# Substitutions in a minibinder against a Roadblock/LAMTOR2 domain protein

The starting design is a 65-residue minibinder modelled against a Roadblock/LAMTOR2 domain-containing protein from Oceanospirillaceae. Its second strand pairs with a target strand, while its second and third helices rest on the neighbouring surface.

Target sequence: MSDLLGSVDKEGLVLCSCVLKGKQVVTSSFGKKVRNHETIAKQTFSYIFLNVSKHKSKHNEAHLEIGDKRLSGFLLKADTVLVCLSDKETSVTQVRAHIKQIQSKVLQAEVERMLA

Starting binder sequence: NEEDEELEELLEENLKVEAEDEDIYMVIRVNDELSRYLENPDEASRKVLEKVLDFFKKKIDKFLQ

Binder residues Met26, Ile28 and Val30 form backbone hydrogen bonds along the target's Glu61, His63 and Glu65, and Arg29 adds a salt bridge to Glu65. The binder's second helix meets target His37, Ile40 and Ile66, and its third lies along target Gln43, Thr44, Tyr47 and Ile48.

All structures and outcomes here are computed, not measured. Each design is compared with the parent sequence, meaning the best one so far.

## Leucine 53 to tyrosine

Changing leucine 53 to tyrosine is predicted to strengthen binding. Both side chains reach from the third helix to target Gln43, where the ring may offer a broader packing surface. Elsewhere, binder Ile24 gains contact with target His59, and binder Glu39 forms a hydrogen bond to target His37. Tyr53 joins the parent sequence.

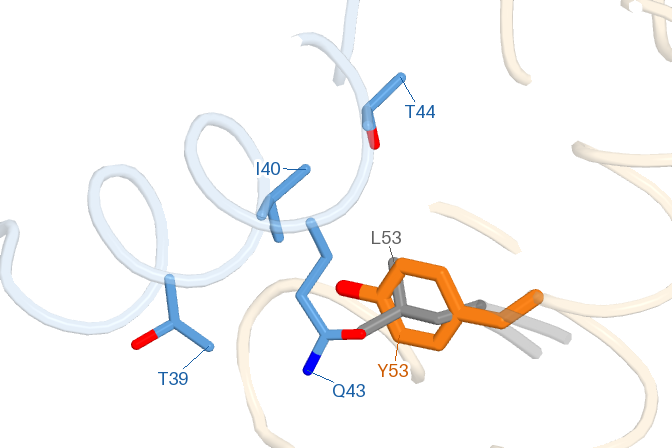
Leucine 53 (gray) to tyrosine (orange), with target Thr39, Ile40, Gln43 and Thr44 in blue. Dashes in these pictures mark polar contacts in a single prediction; the discussion ignores those that don't recur across predictions.

## Glutamate 39 to alanine

Substituting glutamate 39 to alanine underperforms in silico. From the second helix, glutamate hydrogen-bonds to target His37 and lies against both His37 and Ile66. Alanine touches target Ile40 instead, the binder shifts, and its Arg29 salt bridge disappears. A methyl group is probably too small to hold this helix in place, and Glu39 stays.

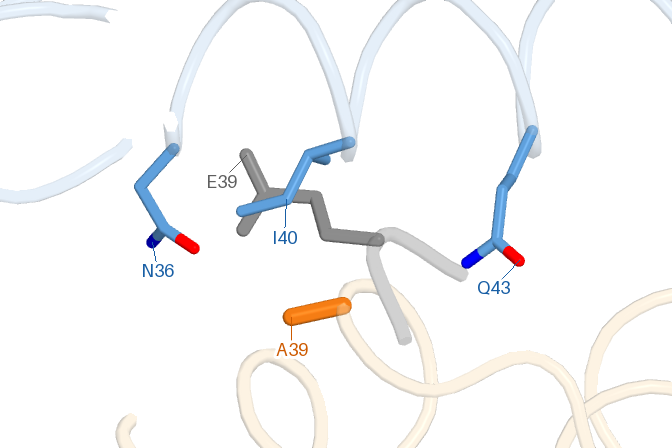
Glutamate 39 to alanine near target Asn36, Ile40 and Gln43, with the old binder overlaid on the new pose.

## Lysine 57 to proline

With lysine 57 changed to proline, the design comes out behind in the prediction. Either residue touches target Tyr47, but binder Asp61 loses its hydrogen bond to that tyrosine, and binder Ile24 leaves target His59. Proline lacks the backbone hydrogen-bond donor a helix uses, so it may distort the third helix. It is not kept.

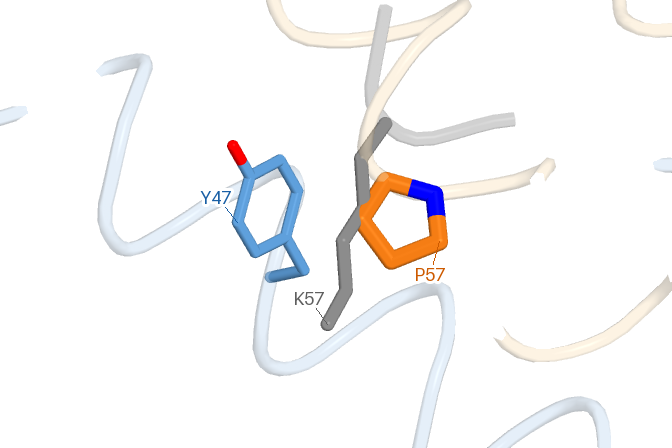
Lysine 57 to proline beside target Tyr47.

## Glutamine 65 to tyrosine

Changing glutamine 65 to tyrosine makes the design less likely to bind, by the model. The binder's terminal glutamine has no consistent partner, whereas tyrosine rests against target His55 and hydrogen-bonds to it. Binder Tyr53 also gains target Ile40, while binder Leu64 loses target Asn51. These contacts do not readily explain the decline, and the parent sequence stands.

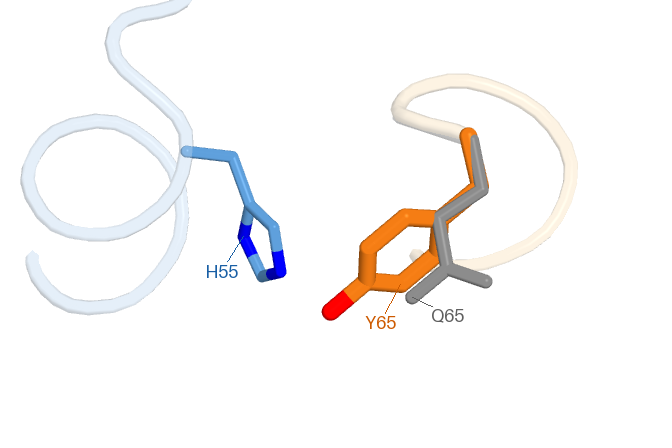
Glutamine 65 to tyrosine beside target His55.

## Phenylalanine 63 to glutamate

The substitution of phenylalanine 63 to glutamate is predicted to weaken binding. The ring, on the third helix, lies against target His59; with glutamate, the model cannot place the binder reliably. Trading a large hydrophobic group for a charge may disturb the interface or the binder's own packing. Phe63 remains.

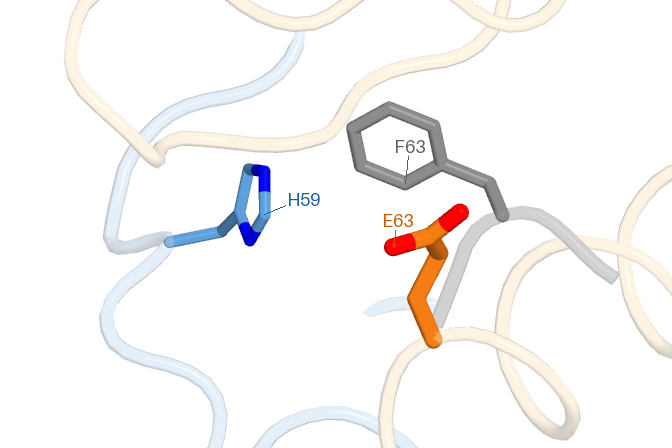
Phenylalanine 63 to glutamate near target His59, with the variant overlaid on the earlier pose.

## Lysine 57 to phenylalanine

Changing lysine 57 to phenylalanine outperforms the parent sequence in silico. Lysine touches only target Tyr47, while phenylalanine also reaches Gln43. A rigid, nonpolar ring plausibly covers this face of the target helix better than a flexible, charged chain. Binder Asp21 also gains a hydrogen bond to target His59, and binder Phe56 meets target Thr44, although some packing around binder positions 24 to 26 is lost. Phe57 is carried forward with Tyr53.

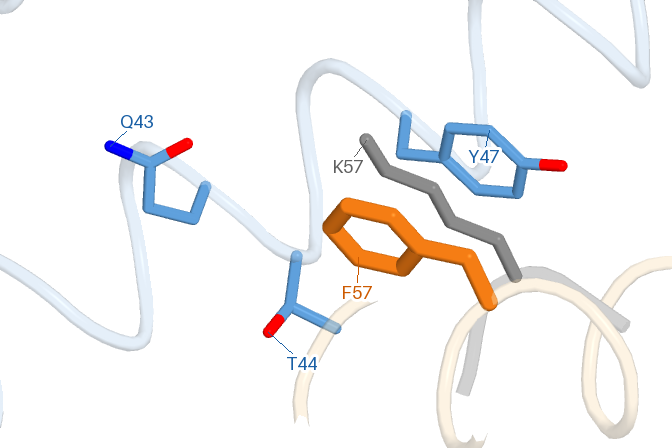
Lysine 57 to phenylalanine with target Gln43, Thr44 and Tyr47.

## Leucine 38 to valine and proline 41 to tyrosine

Together, leucine 38 to valine and proline 41 to tyrosine come out far behind in the prediction. In the second helix, leucine spans target Ile40 and Ile66, but the shorter valine reaches only Ile40. In the following loop, tyrosine keeps proline's contact with target Asn36 and adds Thr39. Binder Ser35 loses its hydrogen bond to target Gly67. Reduced hydrophobic coverage or an altered loop could be responsible, and neither substitution is kept.

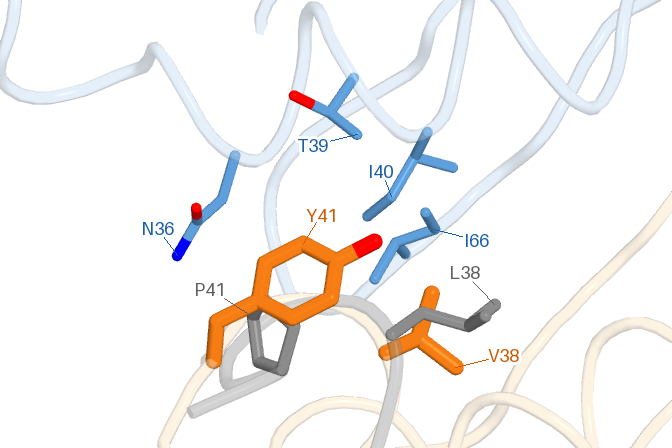
Leucine 38 to valine and proline 41 to tyrosine with target Asn36, Thr39, Ile40 and Ile66.

## Glutamate 39 to aspartate

Shortening glutamate 39 to aspartate is predicted to weaken binding greatly. Where glutamate sits against target His37 and Ile66, aspartate leaves the binder without a dependable placement. The charge is unchanged, so the likely problem is the missing methylene, which removes nonpolar surface and draws the carboxylate toward the backbone. The parent sequence is retained.

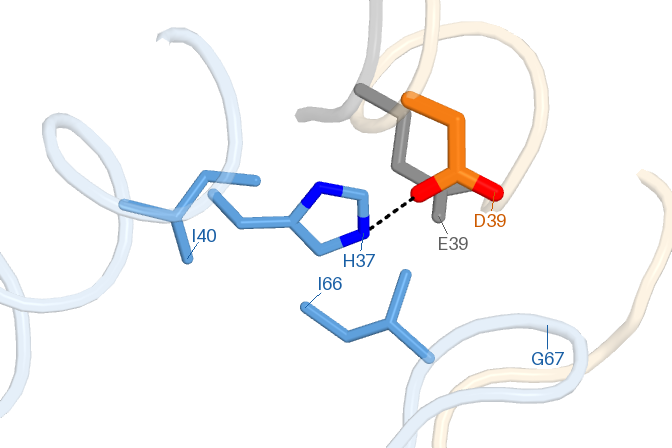
Glutamate 39 to aspartate with target His37, Ile40, Ile66 and Gly67.

## Tyrosine 25 to alanine

Reducing tyrosine 25 to alanine leaves the design far less likely to bind, by the model. This loop residue, just before the pairing strand, leans on target Glu61 and Arg96. Without its ring no convincing bound arrangement emerges, suggesting that it anchors this end of the strand. Tyr25 stays.

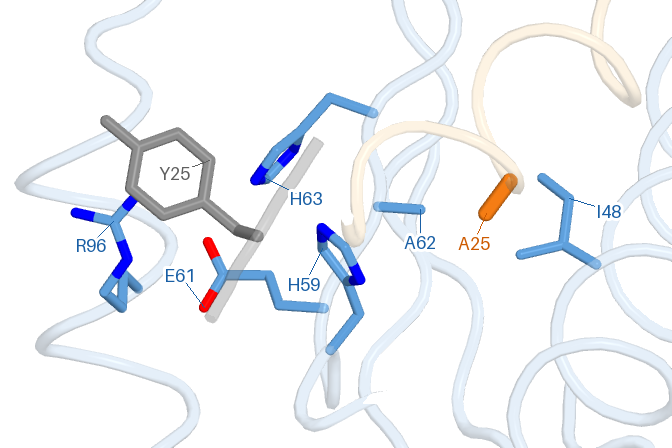
Tyrosine 25 to alanine near target Glu61, His63 and Arg96, with the variant overlaid on the earlier pose.

## Proline 41 to leucine

The design changing proline 41 to leucine is predicted to bind more weakly. Both residues touch target Asn36, but distant contacts rearrange: binder Asp21 loses its bond to target His59, for example, while binder Met26 gains target Ile48. Proline's restricted backbone may help set the loop between the binder's helices, and it is retained.

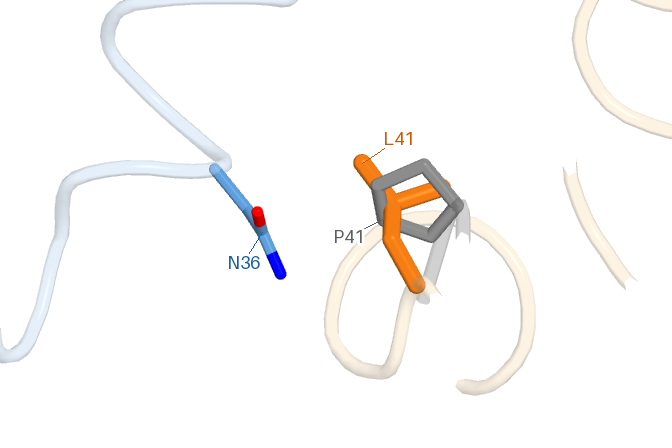
Proline 41 to leucine beside target Asn36.

## Tyrosine 53 to serine

Changing tyrosine 53 to serine underperforms by a wide margin in silico. Packing against target Gln43 gives way to a hydrogen bond with target Asn51 as the binder shifts, and binder Ile24 loses its backbone bonds to target Asn60 and Glu61. Since leucine and tyrosine both support the original placement, bulk here probably helps seat the third helix. Tyr53 is kept.

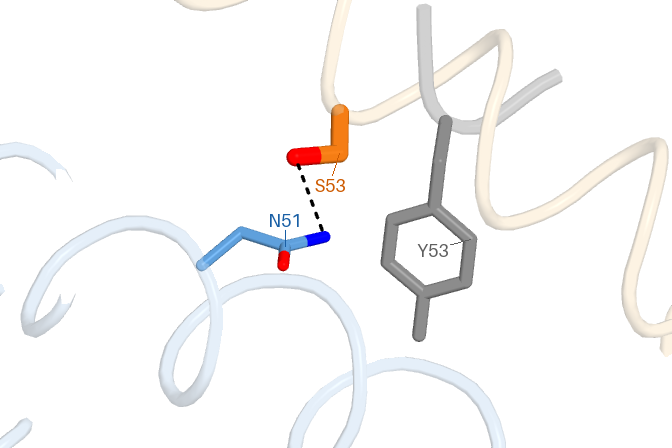
Tyrosine 53 to serine near target Asn51, with the old binder overlaid on the new pose.

## Methionine 26 to tyrosine and isoleucine 60 to serine

Combining methionine 26 to tyrosine with isoleucine 60 to serine is predicted to weaken binding. In the parent sequence, Met26 pairs with target Glu61 and His63, and Ile60 covers target Tyr47 and Ile48. The variant docks differently, with Tyr26 only grazing target His63 and Ser60 only grazing target His59. Crowding on the strand or lost hydrophobic packing on the helix could each contribute. Both substitutions are dropped.

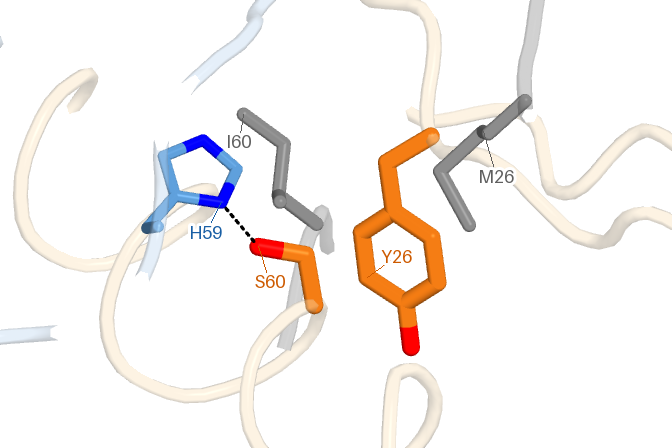
Methionine 26 to tyrosine and isoleucine 60 to serine near target His59, with the old binder overlaid on the new pose.

## Isoleucine 24 to lysine and glutamate 39 to leucine

With isoleucine 24 changed to lysine and glutamate 39 to leucine, the design comes out ahead in the prediction. Leu39 gives up the hydrogen bond to target His37 but preserves the packing against His37 and Ile66 and the backbone bond to target Asn36. Lys24 loses isoleucine's backbone bonds and merely brushes target His59, Glu61 and Arg96. Binder Phe57 gains target Thr44, while binder Tyr53 leaves target Gln43.

Leucine may suit the partly hydrophobic patch by covering it without burying a charge, although neither substitution is tested alone. Both enter the parent sequence.

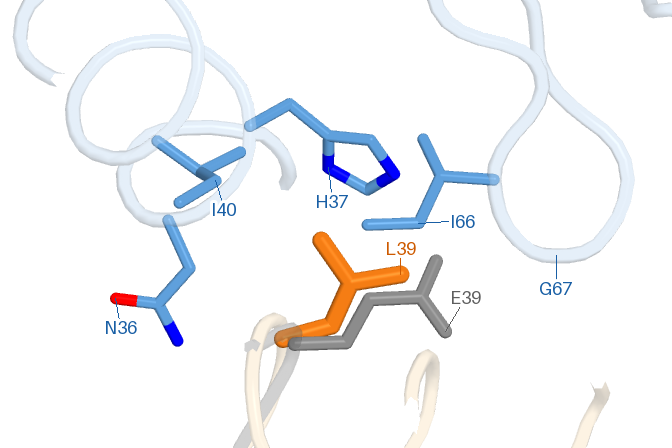
Glutamate 39 to leucine with target Asn36, His37, Ile40, Ile66 and Gly67.

## Tyrosine 25 to threonine

Substituting tyrosine 25 to threonine underperforms in silico. Tyrosine now spans target Glu61, His63 and Arg96, of which threonine reaches only Glu61. Binder Lys24 gains backbone bonds to target Asn60 and Glu61, apparently without making up the difference. As with alanine, the missing ring is the likely cause, and Tyr25 remains.

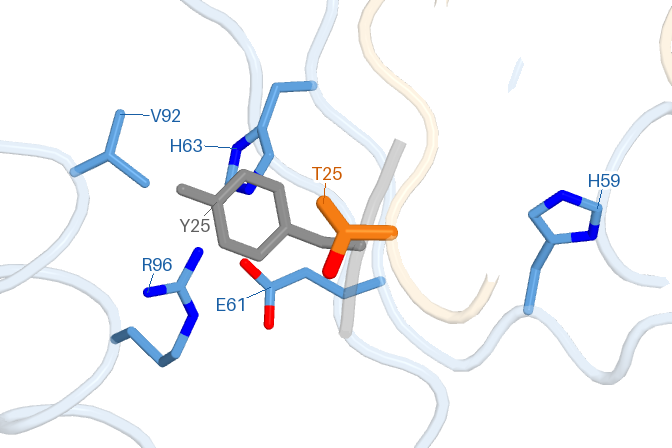
Tyrosine 25 to threonine with target His59, Glu61, His63, Val92 and Arg96.

## Aspartate 23 to glycine and valine 30 to isoleucine

The design pairing aspartate 23 to glycine with valine 30 to isoleucine is predicted to bind much more weakly. In the loop, a marginal contact with target His59 becomes a backbone hydrogen bond. On the strand, Ile30 keeps the bond to target Glu65 but packs against Leu64 instead of Ile66. Binder Phe56 loses target Leu64, and binder Met26 loses its backbone bond to target Glu61. Isoleucine may crowd the interface, or glycine may loosen the loop; neither is adopted.

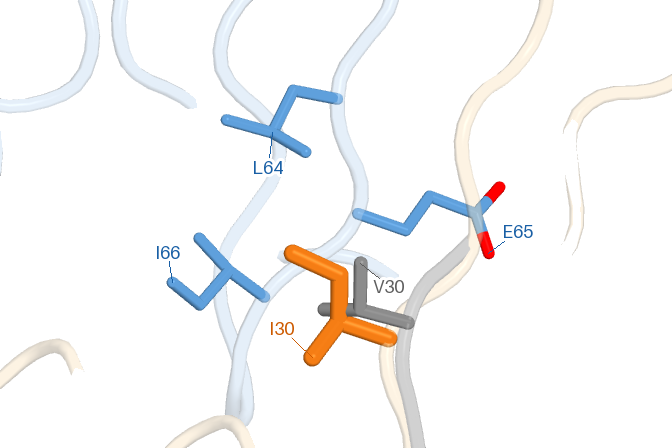
Valine 30 to isoleucine with target Leu64, Glu65 and Ile66.

## Aspartate 23 to glycine and arginine 36 to lysine

Changing aspartate 23 to glycine alongside arginine 36 to lysine comes out behind in the prediction. Position 23 loses its faint contact with target His59, and position 36, in the second helix, has no lasting partner either way. Binder Asp21 loses its bond to His59 and binder Leu38 leaves target Ile40, while binder Leu64 gains backbone bonding to target Ser57. The effect is presumably indirect, and the parent sequence stands.

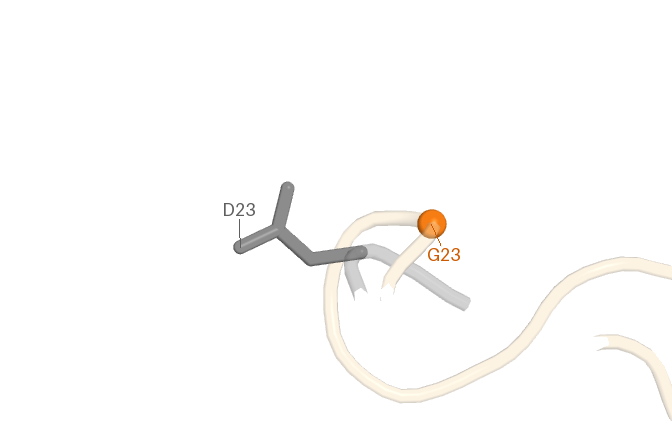
Aspartate 23 to glycine, with no target residue close enough to draw.

## Methionine 26 to isoleucine and proline 41 to aspartate

By the model, methionine 26 to isoleucine with proline 41 to aspartate makes binding far less likely. Ile26 preserves the strand pairing and adds packing against target His59 and Ala62. Asp41 scarcely reaches target Asn36, where proline rests, and binder Asp21 loses its bond to His59. Losing proline may again unsettle the loop, but the two effects cannot be separated. Neither substitution is kept.

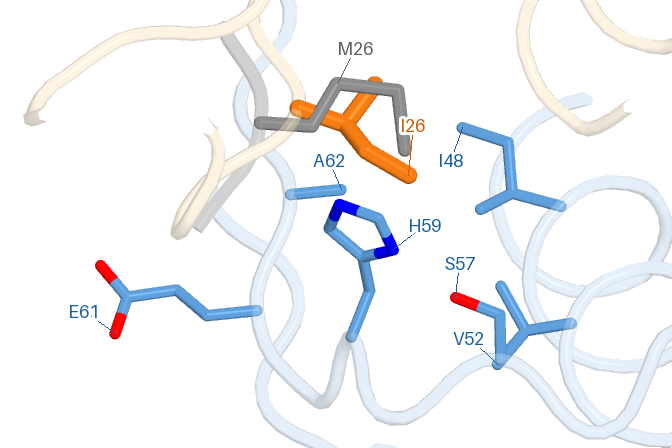
Methionine 26 to isoleucine with target Ile48, Val52, His59, Glu61 and Ala62.

## Aspartate 61 to valine

Changing aspartate 61 to valine leaves predicted binding about the same. Both residues pack from the third helix against target Tyr47, but only aspartate hydrogen-bonds to it. That bond may be worth little in competition with water, or valine's nonpolar contact may offset its loss. Asp61 stays.

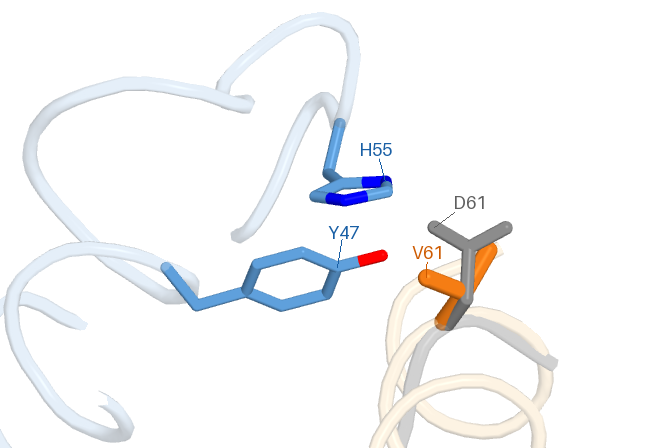
Aspartate 61 to valine with target Tyr47 and His55.

## The resulting design

The best design carries isoleucine 24 to lysine, glutamate 39 to leucine, leucine 53 to tyrosine and lysine 57 to phenylalanine. It far outperforms the starting design in silico, and its interface is predicted with confidence.

Final binder sequence: NEEDEELEELLEENLKVEAEDEDKYMVIRVNDELSRYLLNPDEASRKVLEKVYDFFFKKIDKFLQ

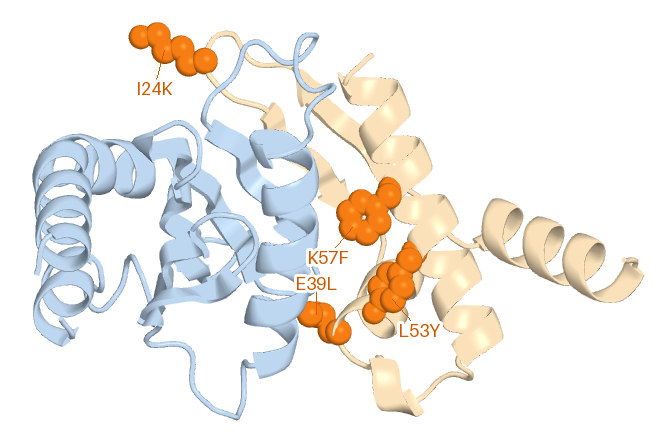
The whole final complex, with the target pale blue, the binder pale orange and the side chains that differ from the start as orange spheres.

## What this target wants from a binder

The predictions favor a paired strand supported by hydrophobic and aromatic packing. Binder Met26, Ile28 and Val30 supply the backbone bonds, Arg29 pairs with target Glu65, and Tyr25 does better than smaller residues over target Glu61, His63 and Arg96. The bond from binder Asp21 to target His59 disappears in many underperforming designs, though its own contribution is untested.

Around target His37, Ile40 and Ile66, the favored design places leucines at binder positions 38 and 39, followed by proline at 41. The evidence for Leu39 is shared with Lys24. On the binder's third helix, the predictions prefer aromatic rings at 53 and 57, with Phe56, Phe57 and Ile60 covering the target helix from Gln43 to Ile48. Tyr53 ends without a steady target contact, so its role may be structural.

The model argues against small residues at binder positions 25 and 53, alanine or aspartate at 39, proline at 57, glutamate at 63 and replacing Pro41. An extra hydrogen bond is no guarantee either: Tyr65 adds one and falls behind, while Val61 removes one with little predicted effect.